# An antibody against a cysteine-rich loop of an Algoriphagus lipoprotein

A proline wedged between a pair of cysteines and an asparagine marked this site on an Algoriphagus lipoprotein. Its loop, with neighbouring helices and strands, faced an antibody Fv.

Target: MKINYLVAFATMLVFSFSCQEKENPIQACGVENPVANLTWLNERVEELESTEFGRNYSYISEVLYQGQTLFMEGNCCPNCNSVFTYYDCQGNLFEDEIASTEVTENKLIWKSESSLCTVGE

Starting antibody: VH: QVQLVQSGGEVKKPGASVKVSCKASGYTSTDYSISWVRQAPGQGLEWMGWIMPYNGLTNYEQKFQGRVTMTTDTSTGTAYMELRSLTSDDTAVYYCARGYPTGGGDEEEDGGAVWGQGTTVTVSS VL: DIQLTQSPDSLAVSLGERATINCKSSQSLLNSFLNQNFLAWYQQKPGQPPKLLIYWASTRASGVPDRFSGSGSGTDFTLTISSLQAEDVAVYYCQQLAGKTSTFGGGTKVDIK

The two are predicted to dock like this:
């Protein structure tokens, strides 16, 4: 009688831990699928999708800078300047200039379906 | 046909300003960055700065910080470079350029970087 | 600031022979996320704007003859003209596009010997 309750409880706890880990695949601002679920980011992506440059060459990634999660907007345009724009979780421009070598854990968040970039493939 | 057409040459006095225009045609101008590059007589190429028309983002070479302003008019597809406090060292040909490689299948002449014809600015006392 | 040093300053090559131009960068031009080197090569003839030859260090721009090739990675880059033609007499520049700002090399003048 005691064993059945302990096994059931342990099973429920293991299942709960698995769900928590599965629900936390992205540490980006506490939001899973941030392109869909951060309104400002969704709007920025729509803006990028509205231009040929944005569709072909723009991408957004998640990076760490000094322990802080930022979104980094860059481009893979081969004969364009390598310019990076950084956003905090609220969509504010991160005013400090950050070299791309100062960020870590660069993970692709978005590029257009028609993108010419090969990153994230 | 993709083109960048620049305003005509100018003669300026030291201390004046110059504003060079660069009109884009044959493509959607907000889709591509514009770089400004100058070349003094008998000298190499000198990068001045860059502007992205769709958001107005600019980056300037350090020596021009505070003297240069790059802008765009998206309604006309025109980029502008204004250089202030001119000296004789600013005598040069000024180019605008679009950096853009094509993917496969684009027209050959449309696929590379496009440069304006150049604008000669002469600063003399 | 990323500086580019081209060598030699000038080069004379017999018609049909190989010309080699070097560009050295003070910092790596490799974007490791994109796995691409952001270096371009240009040709400039007298009285003309520059013409793009090579981007991503080794990719020929559309319409550029296959006798032009680029190679190298990181800090050391080379432009090669495998068989110099009369129309290749020009000044050649490398440009870095890896930084927030860009720079050109000092140029290499190529002449027929």
């Amino acid at each position: 009688m005691k064993i059945n309750y302990l096994v059931a409880f342990a099973t429920m706890l293991v299942f709960s831990f698995s769900c928590q880990e599965k629900e936390n695949p992205i540490q980006a601002c506490g939001v899973e699928n941030p392109v869909a679920n951060l309104t400002w980011l969704n709007e920025r992506v729509e803006e990028l999708e509205s231009t040929e440059f944005g569709r072909n060459y723009s991408y957004i990634s998640e990076v760490l800078y000094q322990g802080q999660t930022l979104f980094m907007e860059g481009n893979c345009c081969p004969n364009c300047n390598s310019v990076f724009t950084y956003y905090d979780c609220q969509g504010n421009l991160f005013e400090d200039e950050i070299a791309s070598t100062e960020v870590t854990e660069n993970k692709l968040i978005w590029k257009s379906e028609s993108s010419l970039c090969t990153v994230g493939e | 046909q993709v083109q960048l057409v620049q305003s005509g040459g100018e003669v300026k006095k030291p201390g004046a300003s110059v504003k060079v225009s660069c009109k884009a045609s044959g493509y959607t101008s907000t889709d591509y960055s514009i770089s400004w590059v100058r070349q003094a007589p008998g000298q190499g190429l000198e990068w001045m700065g860059w502007i992205m028309p769709y958001n107005g983002l600019t980056n300037y070479e350090q020596k021009f910080q505070g003297r240069v302003t790059m802008t765009t008019d998206t309604s006309t597809g025109t980029a502008y470079m204004e250089l202030r406090s001119l000296t004789s060292d600013d005598t040069a040909v000024y180019y605008c350029a679009r950096g853009y490689p094509t993917g496969g299948g684009d027209e050959e002449e449309d696929g590379g970087a496009v440069w304006g014809q150049g604008t000669t600015v002469t600063v003399s006392s | 600031d990323i500086q580019l040093t081209q060598s030699p300053d000038s080069l004379a090559v017999s018609l049909g022979e190989r010309a080699t131009i070097n560009c050295k960068s003070s910092q790596s031009l490799l974007n490791s996320f994109l796995n691409q080197n952001f270096l371009a090569w240009y040709q400039q003839k007298p009285g003309q704007p520059p013409k793009l030859l090579i981007y991503w260090a080794s990719t020929r721009a559309s319409g550029v003859p296959d006798r032009f090739s680029g190679s190298g990675s990181g800090t050391d880059f080379t432009l090669t003209i495998s068989s110099l033609q009369a129309e290749d007499v020009a000044v050649y520049y490398c440009q870095q596009l890896a930084g927030k700002t860009s720079t050109f090399g000092g140029g290499t003048k190529v002449d027929i010997k």

All structures and effects were computed by comparing modelled interfaces, and none was measured. Each step was judged against the parent, the best design up to then. Antibody residues are marked heavy or light, and unmarked residues belong to the target. Numbering runs sequentially along each chain.

## Heavy p.Tyr54Arg / light p.Tyr55Trp

Heavy Tyr54, in CDR-H2, lay against Phe53, and the framework residue light Tyr55 against Pro78. With both mutations, predicted affinity fell steeply. No reliable pose emerged, and neither mutation could be blamed individually.

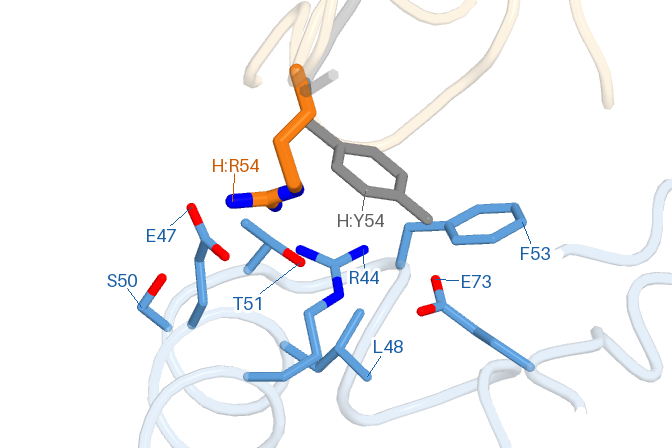
Heavy p.Tyr54Arg overlaid on the parent's pose near Thr51 and Phe53, with the old side chain gray, the new one orange and target residues blue. These views use one predicted model apiece and draw its polar contacts as dashes; the text counts only contacts that most of the models share.

## Light p.Phe33Trp

Light Phe33, in CDR-L1, rested on Tyr59, Asn106 and Val119. Given tryptophan there, modelled binding dropped sharply. The larger ring touched the same residues, so the contacts did not explain the loss.

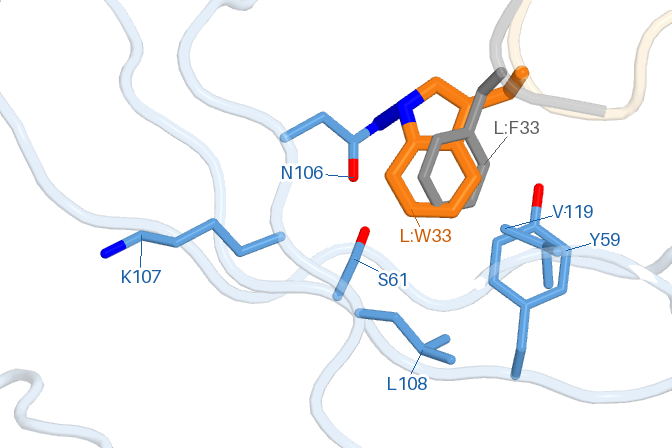
Light p.Phe33Trp beside Tyr59, Asn106 and Val119.

## Light p.Gly99Lys

Light Gly99, in CDR-L3, only grazed Asn81 and Ser82. Grafting in lysine improved the predicted grip, and this variant became the parent. Its backbone hydrogen-bonded to Asn81 and Ser82, light Lys100 paired with the Ser82 backbone, and heavy Tyr100 reached Cys77. The benefit may have come from a better-seated loop rather than from the charge.

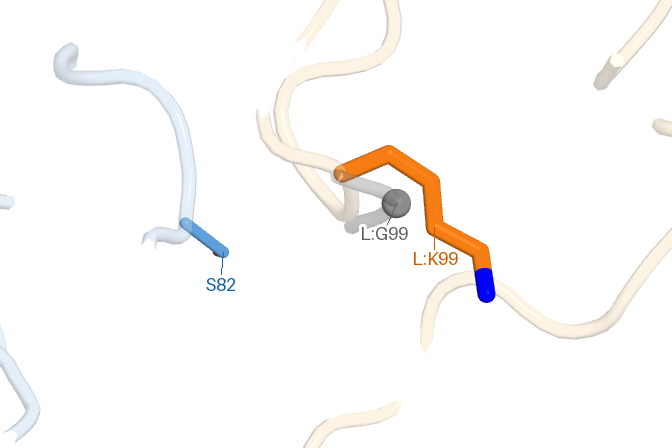
Light p.Gly99Lys beside Ser82.

## Heavy p.Gly99Asp / light p.Leu97Ile

Heavy Gly99, in CDR-H3, made a backbone hydrogen bond to Asn79. Light Leu97, in CDR-L3, packed against Cys80 and Asn81 and bonded to Ser82 through its backbone. Per the model, the pair lowered affinity greatly, leaving no dependable pose. Either a side chain replacing glycine or isoleucine's branch near the backbone could have crowded the target loop.

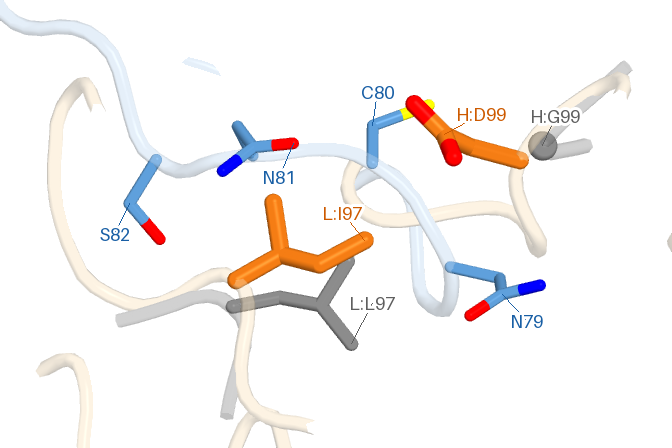
Heavy p.Gly99Asp / light p.Leu97Ile overlaid on the parent's pose along Asn79 to Ser82.

## Heavy p.Asp31Arg / heavy p.Tyr100Phe

Heavy Asp31, in CDR-H1, touched Thr51 and Glu52 and hydrogen-bonded to the Glu52 backbone, despite their like charges. Heavy Tyr100, in CDR-H3, contacted Phe53, Cys77 and Cys80. The variant's computed affinity was far lower than the parent's. It had no convincing pose, so any attraction between arginine and Glu52 apparently failed to carry the pair.

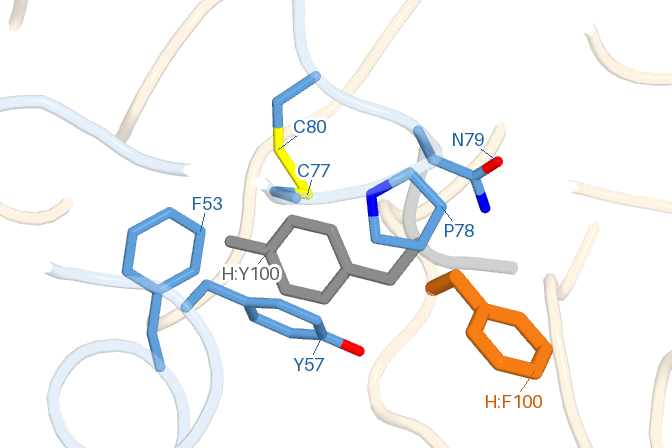
Heavy p.Tyr100Phe amid Phe53, Tyr57, Cys77 and Cys80.

## Heavy p.Asp31Leu

This step changed only the aspartate beside Thr51 and Glu52. The antibody was now predicted to bind much less readily, without a settled pose. Leucine removed the charge repulsion but cannot hydrogen-bond through its side chain, which may have mattered more.

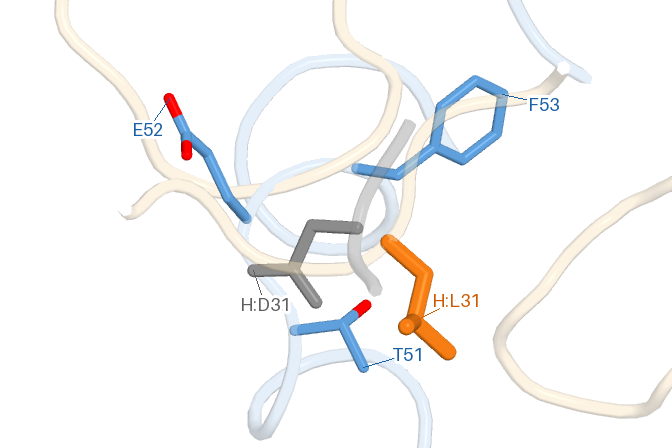
Heavy p.Asp31Leu overlaid on the parent's pose near Thr51, Glu52 and Phe53.

## Light p.Leu97Met / light p.Lys99Arg

Both original residues held the stretch from Cys80 to Ser82, largely through backbone hydrogen bonds. When the antibody carried methionine and arginine, predicted affinity fell. Those bonds survived and methionine reached Asn79, but heavy Tyr100 lost Cys77 and heavy Pro101 lost Asn79. The longer side chains perhaps nudged CDR-H3 aside.

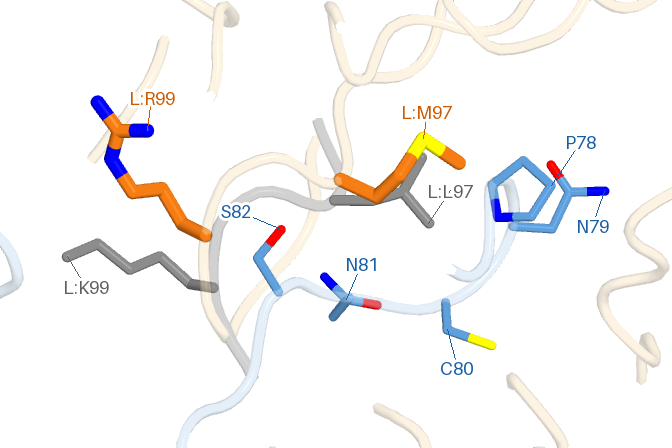
Light p.Leu97Met / light p.Lys99Arg along Pro78 to Ser82.

## Light p.Ser32Lys

Light Ser32, in CDR-L1, had no consistent partner on the target. Modelled binding stayed about level with lysine, and the parent was kept. Lysine bonded to the backbones of Ser100 and Val103, while light Phe33 traded Tyr59 for Met72, Phe84 and Val103. Heavy Pro101 lost Pro78 and Asn79, so gains and losses may have cancelled.

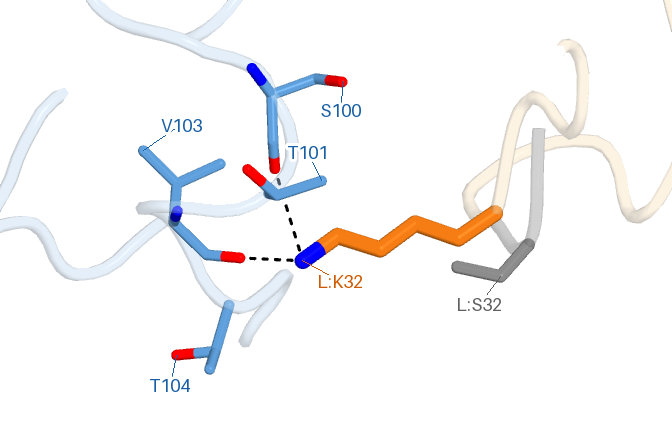
Light p.Ser32Lys near Ser100 and Val103.

## Light p.Ser102Lys

Light Ser102, in CDR-L3, just brushed Asn81. Placing lysine there greatly loosened the predicted grip. No trustworthy pose remained, possibly because a long, charged side chain did not fit so close to the loop.

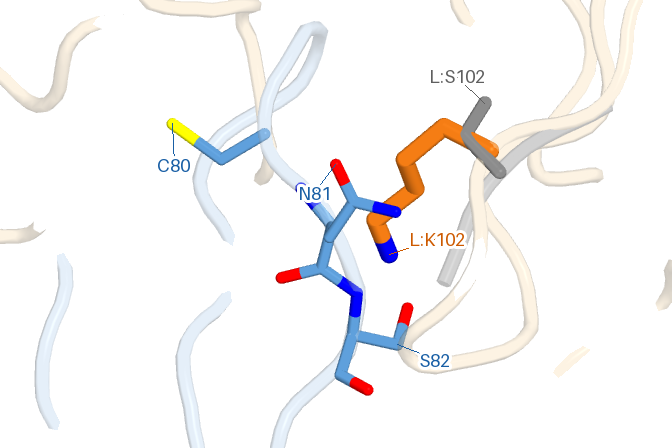
Light p.Ser102Lys overlaid on the parent's pose near Cys80, Asn81 and Ser82.

## Heavy p.Tyr100Phe / light p.Lys99Gly

Heavy Tyr100 sat against Phe53, Cys77 and Cys80, and light Lys99 bonded to Asn81 and Ser82. According to the model, removing the hydroxyl and restoring glycine lowered affinity severely. Phenylalanine shifted to Pro78 and Asn79, heavy Tyr32 lost its hydrogen bond to Glu52, and heavy Asp31 and Pro101 lost contacts. Glycine kept the backbone bonds, so these did not require lysine. The heavy-chain rearrangement looked the likelier problem, though either mutation could have caused it.

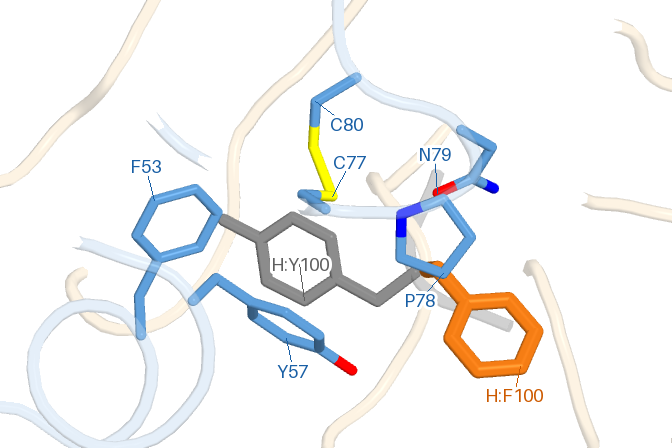
Heavy p.Tyr100Phe among Phe53, Tyr57 and Cys77 to Cys80.

## Heavy p.Asp31His

Here histidine replaced the aspartate that touched Thr51 and bonded to the Glu52 backbone. Computed affinity came out far below the parent's. Histidine kept only Thr51, and although heavy Thr102 gained bonding to Tyr57, heavy Tyr100 and Pro101 lost contacts with the cysteine-rich loop. Every replacement tried here was bulkier than aspartate, suggesting that a compact hydrogen-bond acceptor suited this spot.

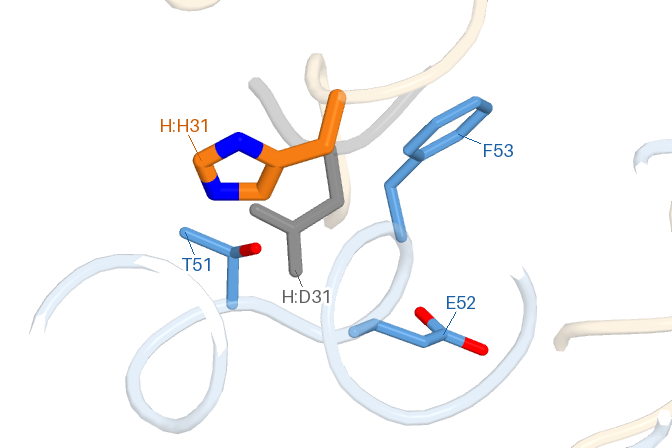
Heavy p.Asp31His beside Thr51, Glu52 and Phe53.

## Light p.Tyr55Arg

Light Tyr55 packed against Pro78. With arginine, the antibody was predicted to bind far less readily, and its pose was uncertain. Aromatic faces stack well on proline, but tryptophan had also appeared in a poorly faring pair, so tyrosine's size may have mattered too.

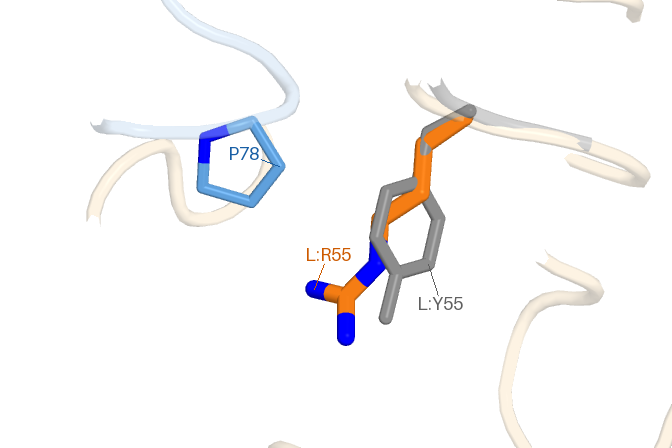
Light p.Tyr55Arg overlaid on the parent's pose at Pro78.

## Heavy p.Ser33Arg / light p.Leu34Trp

Heavy Ser33, in CDR-H1, made no lasting contact, whereas light Leu34, in CDR-L1, nestled against Tyr59, Cys76 and Val119. With both enlarged, predicted affinity fell a long way. No credible pose was found; crowding at either position was plausible.

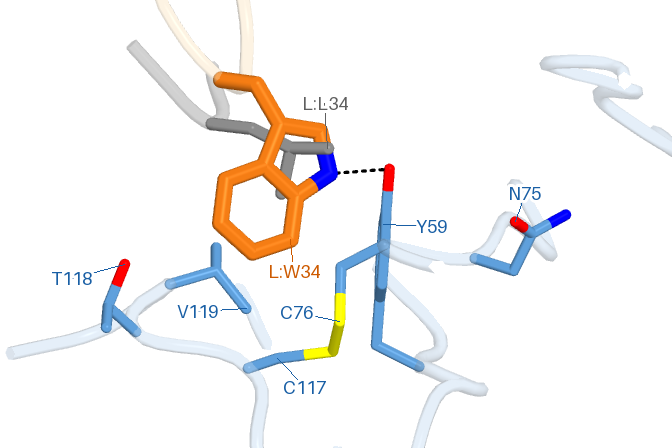
Light p.Leu34Trp near Tyr59, Cys76 and Val119.

## Heavy p.Ser33Glu

The same unengaged serine was changed on its own. Given glutamate, modelled binding rose, and the variant became the parent. Glutamate packed against Cys80 and hydrogen-bonded to the Asn81 backbone, while heavy Tyr32 gained Tyr57. Reaching the backbone with an acceptor, which arginine's side chain lacks, probably outweighed the loop contacts lost by heavy Tyr100 and Pro101.

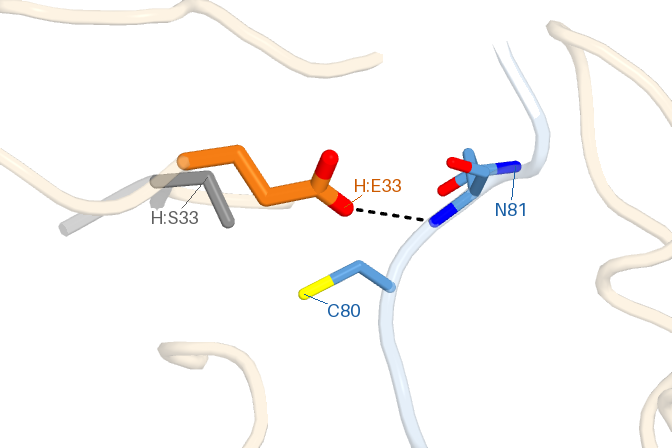
Heavy p.Ser33Glu beside Cys80 and Asn81.

## Heavy p.Tyr100Glu / light p.Ser32Lys

In the new parent, heavy Tyr100 lay on Pro78 and Asn79, and light Ser32 remained unengaged. Grafting in both mutations improved the predicted grip, and both were kept.

Glutamate hydrogen-bonded to Tyr57 and packed against it, Cys77 and Cys80. Heavy Gly99 regained Asn79, heavy Pro101 regained Pro78, and heavy Met52 met Phe53. Lysine again bonded to the Ser100 and Val103 backbones, while light Phe33 left Tyr59 and both it and light Leu34 left Val119. A polar tip, which phenylalanine lacked, may have anchored CDR-H3. Lysine alone had been neutral in an earlier parent, but glutamate was never tested alone, so the credit stayed with the pair.

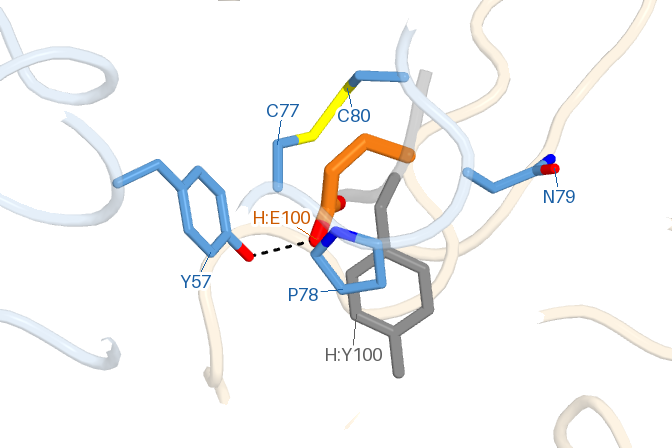
Heavy p.Tyr100Glu beside Tyr57, Cys77 and Cys80.

## The resulting antibody

The best design carried heavy p.Ser33Glu / heavy p.Tyr100Glu / light p.Ser32Lys / light p.Gly99Lys. Its interface was confidently modelled, and its predicted binding far exceeded that of the starting antibody.

Final antibody: VH: QVQLVQSGGEVKKPGASVKVSCKASGYTSTDYEISWVRQAPGQGLEWMGWIMPYNGLTNYEQKFQGRVTMTTDTSTGTAYMELRSLTSDDTAVYYCARGEPTGGGDEEEDGGAVWGQGTTVTVSS VL: DIQLTQSPDSLAVSLGERATINCKSSQSLLNKFLNQNFLAWYQQKPGQPPKLLIYWASTRASGVPDRFSGSGSGTDFTLTISSLQAEDVAVYYCQQLAKKTSTFGGGTKVDIK

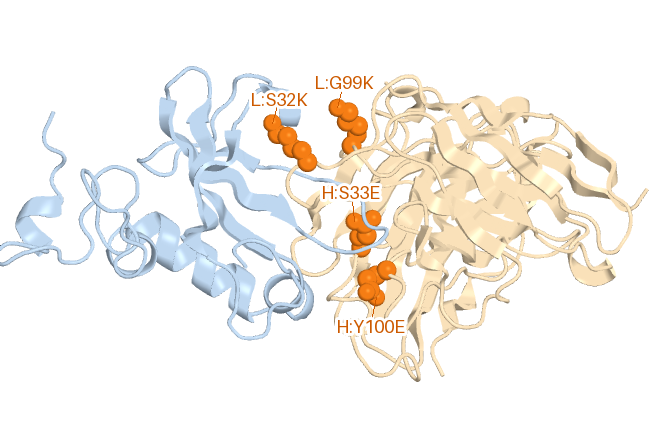
The final complex, with the target pale blue, the antibody pale orange and side chains differing from the start as orange spheres.

## What this target wants

The predictions favored holding the loop from Cys76 to Ser82 with both chains. Light Tyr55 and Trp56 and heavy Pro101 set rings against Pro78, while light Tyr42 and the heavy Gly99 backbone bonded to Asn79. Heavy Trp50 covered Asn81 and Val83, and the backbones of light Leu97, Lys99 and Lys100 paired with Ser82.

Around that core, they favored polar side chains with reach: heavy Glu33 to the Asn81 backbone and, as a pair, heavy Glu100 to Tyr57 and light Lys32 to the Ser100 and Val103 backbones. Heavy position 31 preferred aspartate despite nearby Glu52, and light position 33 preferred phenylalanine to tryptophan.

They disfavored bulkier residues at heavy 31, arginine at light 55 and lysine at light 102. Changes at heavy 54, heavy 99, light 34 and light 97 fared poorly only in pairs, so the case for leaving those alone was less certain.